The surface this binder covers on CutA, a divalent-cation tolerance protein from an unclassified Synechococcus, has two parts: a pair of helices with nonpolar side chains bordered by charged ones, and a neighboring patch of strands and loops rich in aromatics. The 83-residue minibinder lays two helices against the first and a long loop across the second. All structures and binding effects here are computed rather than measured, so they may be mistaken.

Target sequence: MPQAGHLPAEGPQPEPSADGSAGPASLVLALTTEADVERAQALARVLVERRLVACVALTPLRSIYRWQGAIETAEEVQLLLKTHASRLVDLESAVRALHSYDTPEWIHWPVAASAAYGRWLAESCGLGEAPLNPGGTPPGP

Starting binder: NEDEDDDAPDAGAPSNPHRPSTGRKARFRDFYLRAFEQYSRGMSQRDVRAFIDLYFALRREVEAGASAREAIARLREFIRRAQ

The two are predicted to dock like this:
């Protein structure tokens, strides 16, 4: 499925359009936030090395939040984790083991991706190896 | 110096969800993260994976009551042998 996501024109198009998506939605984005770039980079590198994510985007940010009756500001680094649903339990466990916070942000949601990007993402997470293809859908070319 | 040692479990104090923890387990994790950044680029790929696996195994031991100080010593020994 090499095509990017399909945006159909509206109107009466009841036919399902399977183009541009991997099979069932299995790709996941997750957010966590670390205290500084060094901690964020170390966490990201470990997660990539273990194939728990395909990619991590790091973004400096400023958080404003209420804590114990006061409004506080923190300079932090957001990690956007690009992963596969099959890795999510192990990913959360690894993040909890490495994260510098006792109560880290952990928010995630399923996403669709273009077919080629989704395949790369799943393969980078360790999917597409022969034992994971039991003969229902043959592997791509 | 304290009646508590490095392998005591972390106490359950309220934690700011936007700040690093400061408990004794934080010392073990912070040591690992600094060591990973400092030494992993000089390790073989196999040793990098083994270093990561060692951390997760030791963390489970520390969570179950093993000494964080001894866990750090084992990480240091791994680094020494992998150089």
């Amino acid at each position: 499925m090499p095509q990017a996501g399909h945006l159909p024109a509206e109107g009466p198009q009841p036919e399902p359009s399977a183009d541009g998506s991997a099979g069932p939605a299995s790709l996941v984005l997750a957010l966590t936030t670390e205290a500084d770039v060094e901690r964020a980079q170390a966490l990201a590198r470990v997660l990539v090395e273990r194939r728990l994510v395909a990619c991590v985007a790091l973004t400096p940010l400023r958080s404003i939040y209420r804590w114990q009756g006061a409004i506080e500001t923190a300079e932090e680094v957001q990690l956007l984790l690009k992963t596969h649903a099959s890795r999510l339990v192990d990913l959360e466990s690894a993040v909890r083991a490495l994260h510098s916070y006792d109560t880290p942000e952990w928010i995630h949601w399923p996403v669709a991706a273009s077919a080629a990007y989704g395949r790369w993402l799943a393969e980078s997470c360790g999917l597409g190896e022969a034992p994971l293809n039991p003969g229902g859908t043959p592997p791509g070319p | 110096n304290e009646d508590e040692d490095d392998d005591a479990p972390d106490a359950g104090a309220p934690s700011n969800p936007h700040r690093p923890s400061t408990g004794r387990k934080a010392r073990f994790r912070d040591f690992y993260l600094r060591a990973f950044e400092q030494y992993s680029r000089g390790m073989s790929q196999r040793d990098v994976r083994a270093f990561i696996d060692l951390y997760f195994a030791l963390r489970r031991e520390v969570e179950a009551g093993a000494s964080a100080r001894e866990a750090i010593a084992r990480l240091r020994e791994f680094i020494r042998r992998a150089q």

Round 1 makes two substitutions, R19K/F36D. The binder's loop residue Arg19 only grazes the target's Tyr65, Glu72 and Tyr101, while Phe36, in its first helix, rests on the target's Arg45 and Val46. Computed binding goes down, so the starting design stays. Lys19 is as loosely engaged as the arginine was. Asp36 forms a salt bridge with Arg45 but gives up the packing and sits near the target's negative Glu49. Losing the ring is the likelier cause, though the substitutions are not separated.

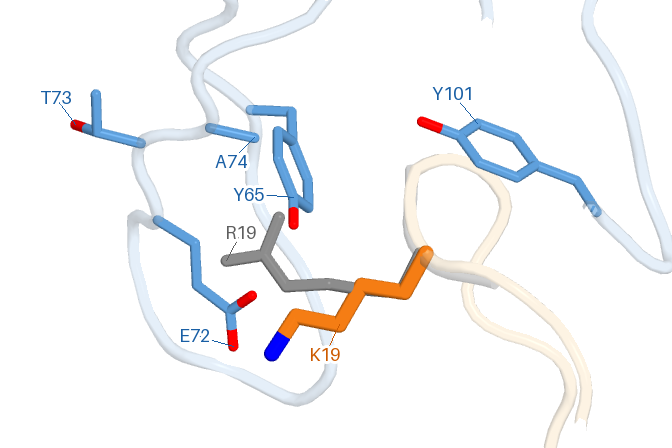
R19K near target Tyr65, Glu72 and Tyr101, with the old side chain in gray, the new one in orange and target residues in blue. The close-ups each come from a single predicted structure, whose polar contacts are dashed; the discussion ignores those that don't recur across predictions.

Round 2 tries F56D in the binder's second helix, where Phe56 lies against the target's Arg50, Ala94, Ala97 and Leu98. The substitution is computed to be unfavorable and is dropped. Asp56 pairs with Arg50 but leaves the nonpolar residues, which suggests that a salt bridge cannot make up for covering that patch.

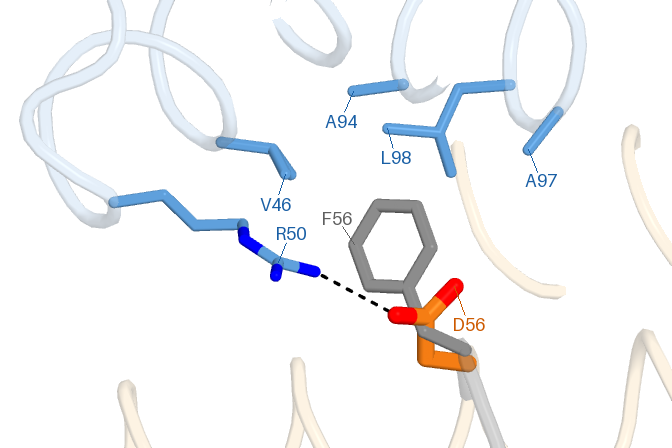
F56D beside target Arg50, Ala94, Ala97 and Leu98.

In round 3, R49N replaces a second-helix arginine that has no lasting contact with the target. Predicted affinity rises, and this becomes the best design so far. The binder's Asn49 only brushes the target's Glu49, so the contacts do not explain the gain.

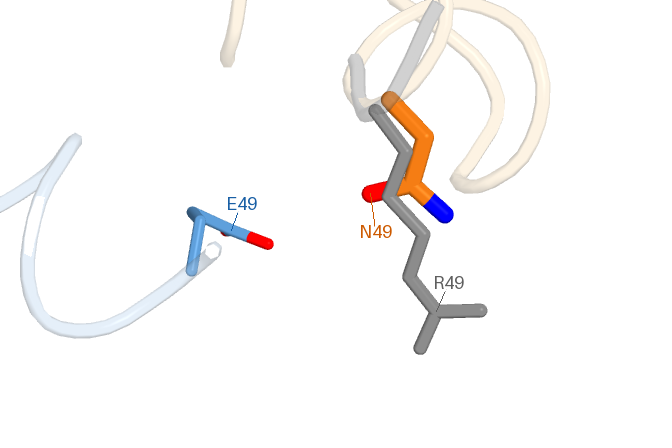
R49N on the binder, next to the target's Glu49.

Round 4 adds P17Y/E37R to that design. In the binder's loop, Pro17 touches the target's Trp67 and Thr103; in its first helix, Glu37 meets the target's Gln41 and Ala42 and forms a salt bridge with Arg45. Computed binding is about the same, and neither substitution is kept. Tyr17 retains only Thr103, and Arg37 shifts to the target's Glu38. Either the lost contacts matter little or the two effects offset each other.

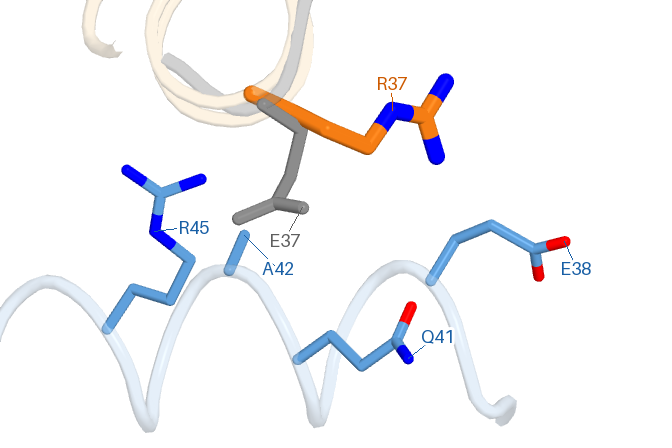
E37R with target Glu38, Gln41, Ala42 and Arg45.

Round 5 changes the same glutamate, still paired with the target's Arg45, through E37M. This is predicted to be advantageous and is carried forward. Met37 lies along the target's Gln41, Ala42 and Arg45, although the salt bridge is gone, as is the hydrogen bond from binder Ser40 to Arg45. A flexible nonpolar chain probably suits the alanine and the carbon stems of its neighbors better than a charge does.

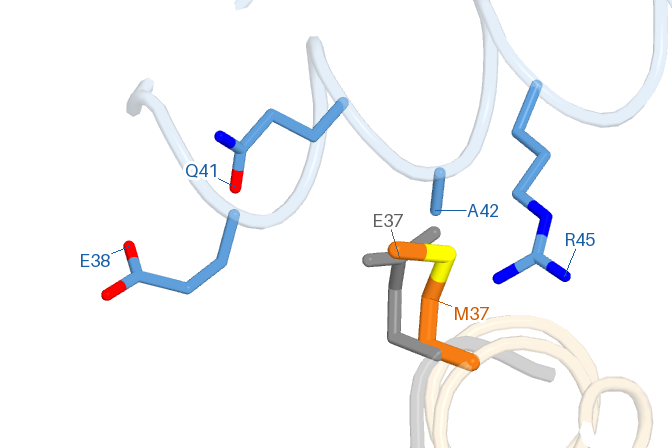
E37M alongside target Gln41, Ala42 and Arg45.

Round 6 combines R41K/F56E. The binder's first-helix Arg41 sits near the like-charged target Arg45, and Phe56 covers the target's Ala94, Ala97 and Leu98. Predicted affinity falls sharply, and both are discarded. Lys41 touches Arg45 with the charge conflict unresolved, while Glu56 trades the nonpolar patch for a salt bridge to the target's Arg50. The resemblance to F56D points to position 56, though R41K may contribute.

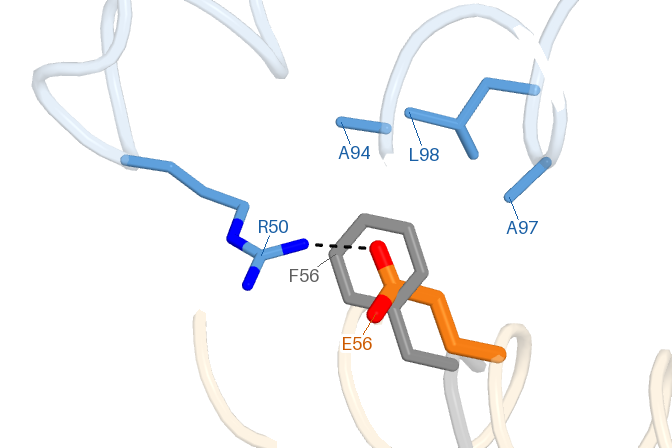
F56E facing target Arg50, Ala94, Ala97 and Leu98.

Round 7 tests R19E/E70A. In the best design so far, binder Arg19 forms a salt bridge with the target's Glu72, whereas Glu70, in the binder's third helix, has no stable partner on the target. Computed binding holds level, and the pair is not adopted. Glu19 loses the bridge and only skims the target's Ser100 and Tyr101, Ala70 stays out of contact, and binder Pro20 picks up the target's Arg39. The bridge seems dispensable, perhaps because water competes for exposed charges.

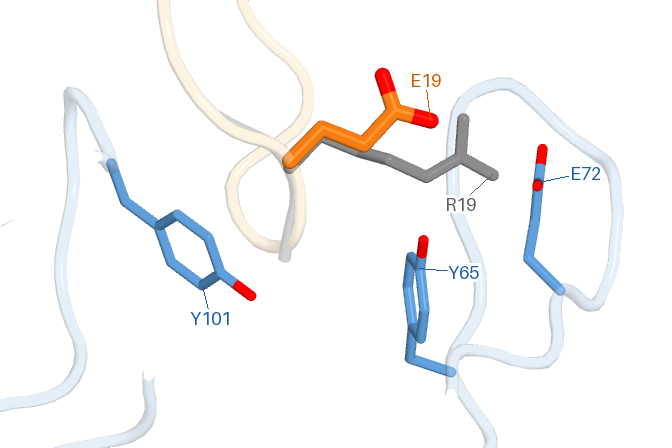
R19E near target Tyr65, Glu72 and Tyr101.

Round 8 introduces R29P/R59P. Arg29, in the binder's first helix, leans on the target's Leu98, His99 and Ser100, and Arg59, in the second, on the target's Ala97. The pair is predicted to be severely damaging and is rejected. The complex can no longer be modelled reliably, so there are no new contacts to interpret. Proline lacks the backbone hydrogen that helices use for bonding, making distortion of either helix plausible.

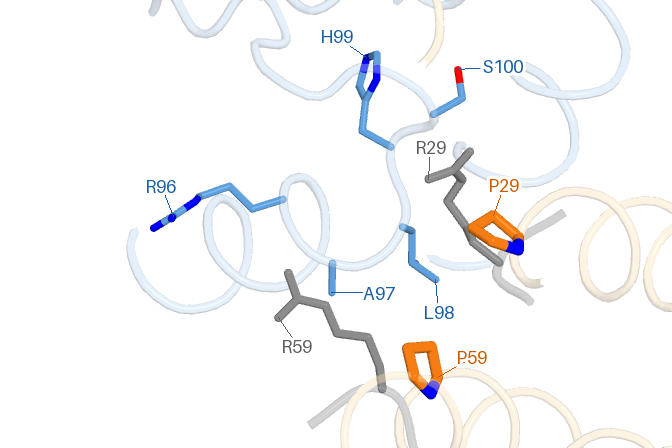
R29P and R59P with the target stretch from Arg96 to Ser100.

Round 9 takes R19E alone, again changing the binder arginine that pairs with the target's Glu72. Predicted affinity hardly moves, and Arg19 stays. Glu19 again makes only glancing contact with the target's Ser100 and Tyr101. With E70A out of the picture, this is cleaner evidence that the position does not need a positive charge.

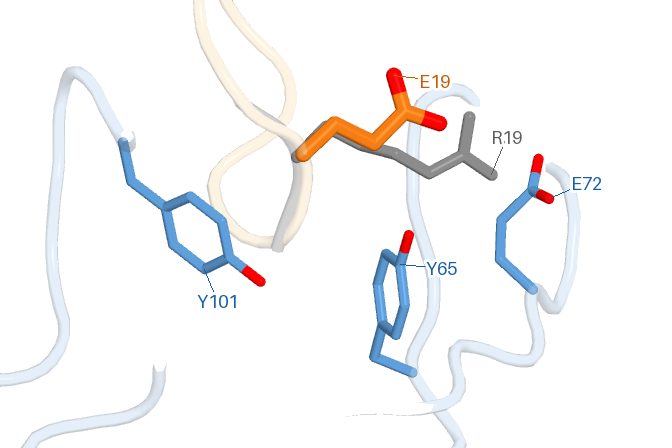
R19E shown with target Tyr65, Glu72 and Tyr101.

Round 10 isolates R59P, at the second-helix arginine resting on the target's Ala97. Computed binding goes down steeply, so the best design so far is unchanged. Pro59 makes no lasting contact, and the binder's unedited Arg29 comes away from the target's Leu98, His99 and Ser100. That distant loss suggests that this proline is enough to disturb how the helices sit.

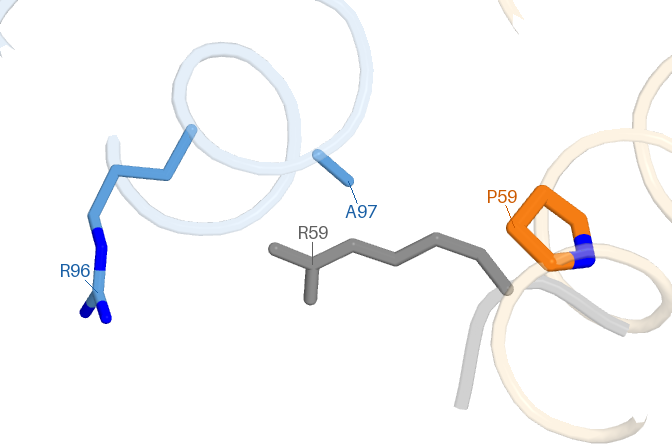
R59P next to target Arg96 and Ala97.

Round 11 brings Y32F/V48R. The binder's Tyr32, in the first helix, contacts the target's Leu98, and its Val48, in the second, contacts the target's Glu49. The combination is computed to be favorable and joins R49N and E37M in the best design so far. Phe32 keeps Leu98, while Arg48 keeps the packing on Glu49 and adds a salt bridge. That glutamate also gains contact with binder Phe36 and a hydrogen bond from binder Asn49, losing one from binder Gln45. Better pairing around Glu49 is an appealing explanation, but removing a hydroxyl near a leucine could help too, and neither substitution is tested alone.

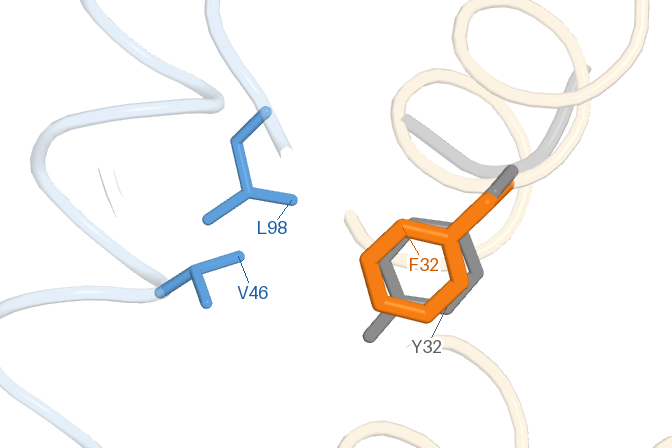
Y32F beside target Val46 and Leu98.

In round 12, D30N neutralizes a first-helix aspartate that forms a salt bridge with the target's Arg39. It is predicted to be tolerated, with no clear gain, and is not retained. Asn30 only just reaches Arg39, so this bridge also appears to contribute little.

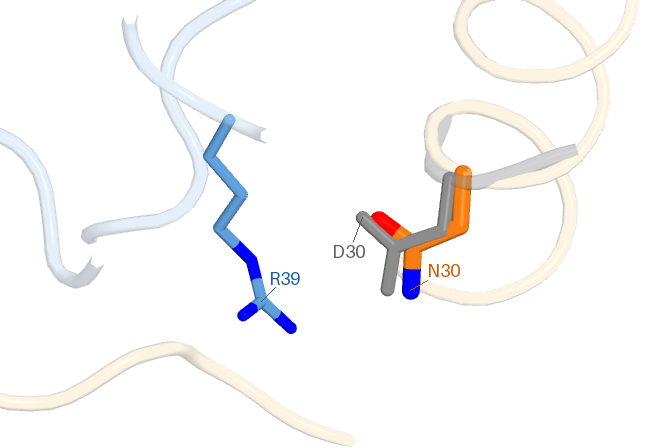
D30N opposite target Arg39.

Round 13 returns to the binder's loop with P17V, where the proline now touches the target's Trp67. Computed binding is essentially unchanged, and Pro17 remains. Val17 contacts the target's Thr103 instead, as the tyrosine did earlier, so one modest contact may simply replace another.

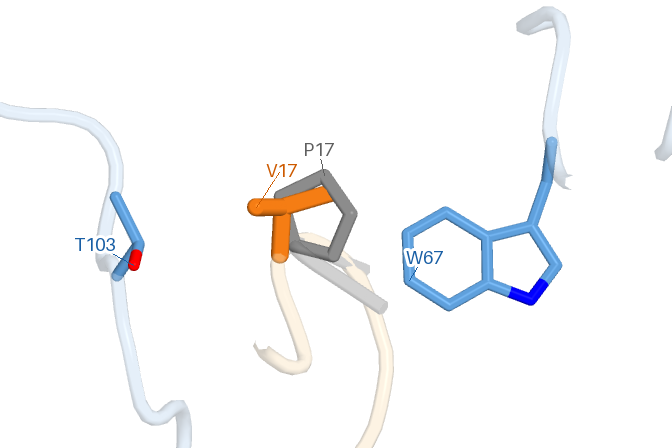
P17V with target Trp67 and Thr103.

Round 14 pairs S15M/R59V. The binder's loop residue Ser15 touches and hydrogen-bonds to the target's Asp102, while Arg59 rests on the target's Ala97 and bonds to its backbone. Predicted affinity stays about where it was, and the pair is left out. Both new side chains keep the packing but lose the hydrogen bonds, and binder Asn16 gains one to the target's Glu72. Since valine is accepted here, the damage from Pro59 probably reflects the backbone more than the missing arginine.

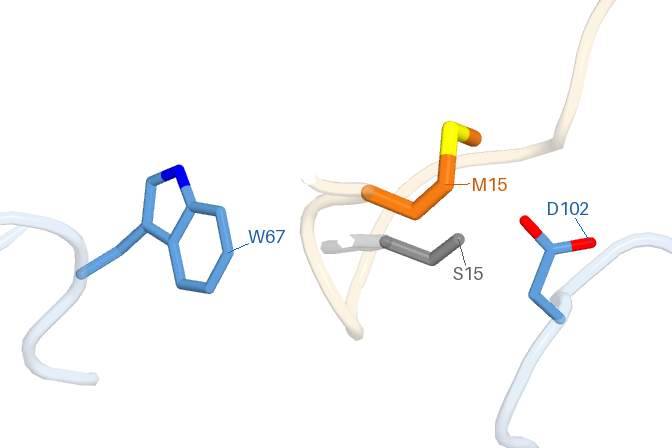
S15M near target Trp67 and Asp102.

Round 15 tries P17R/N49Q. Binder Pro17 sits on the target's Trp67, and binder Asn49 by now hydrogen-bonds to the target's Glu49 and Arg50. The change is computed to be neutral and is not taken up. Arg17 moves to the target's Thr103, and Gln49 bonds to the same residues as the asparagine, suggesting that either amide can serve.

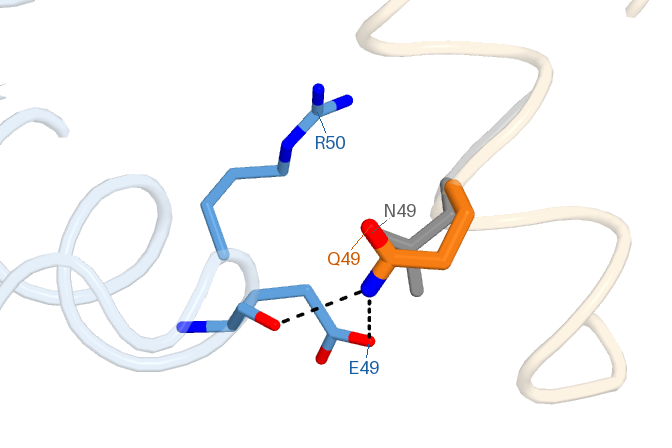
N49Q on the binder, facing the target's Glu49 and Arg50.

Round 16 makes Y55V in the binder's second helix, where Tyr55 lies against the target's Leu98 and hydrogen-bonds to the backbone of Ala97. Predicted affinity falls a long way, and the tyrosine stays. Val55 scarcely reaches Leu98 and cannot make the bond, while binder Arg29 loses its packing on the target's His99 and Ser100. The ring's reach, its hydroxyl and valine's weak preference for helices could all play a part.

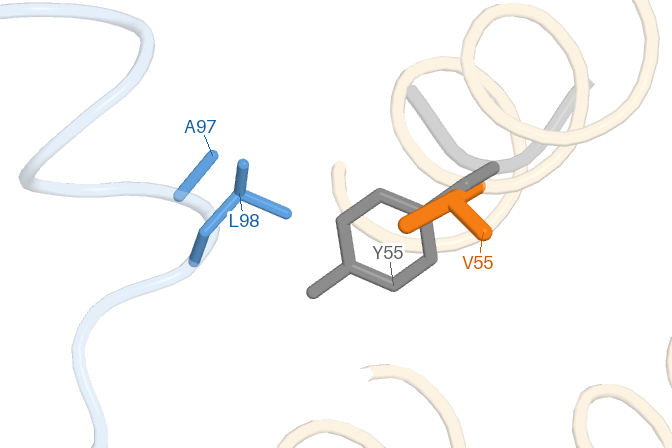
Y55V beside target Ala97 and Leu98.

The best design overall comes from round 11 and carries Y32F/E37M/V48R/R49N. Its computed binding is far better than the starting design's, and its interface is modelled with confidence.

Final binder: NEDEDDDAPDAGAPSNPHRPSTGRKARFRDFFLRAFMQYSRGMSQRDRNAFIDLYFALRREVEAGASAREAIARLREFIRRAQ

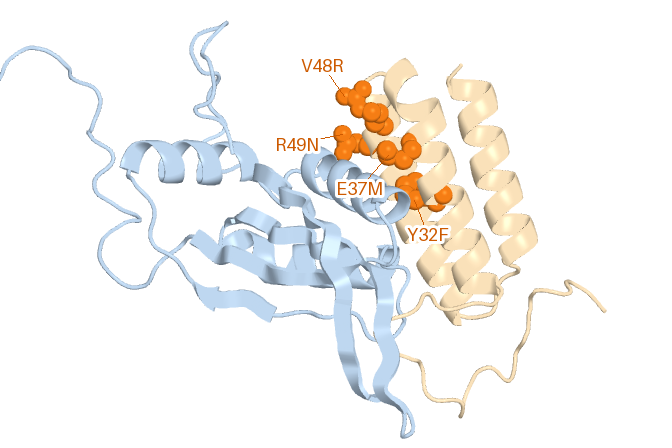
The whole final complex, with the target in pale blue, the binder in pale orange and side chains that differ from the start as orange spheres.

Against this target, the predictions favor large nonpolar side chains over the two helices. Binder Tyr55 and Phe56, covering the target's Ala94, Ala97 and Leu98 between them, have the clearest support, with Phe32 alongside. On the target's other helix, they favor methionine at binder position 37 over Ala42 and, less certainly, phenylalanine at 36 over Val46. Toward the target's Glu49 and Arg50, they prefer a neutral amide to arginine at binder position 49, and favor arginine at 48, at least together with Phe32.

Binder positions 17, 19 and 30 look permissive, as do 15 and 59 in one paired test, while the loop contacts of Asn16, His18, Pro20 and Ser21 remain untested. What the predictions argue against is proline in the contacting helices, shrinking Tyr55 to valine, and giving up an aromatic ring for an acid, even when that acid finds a target arginine to pair with.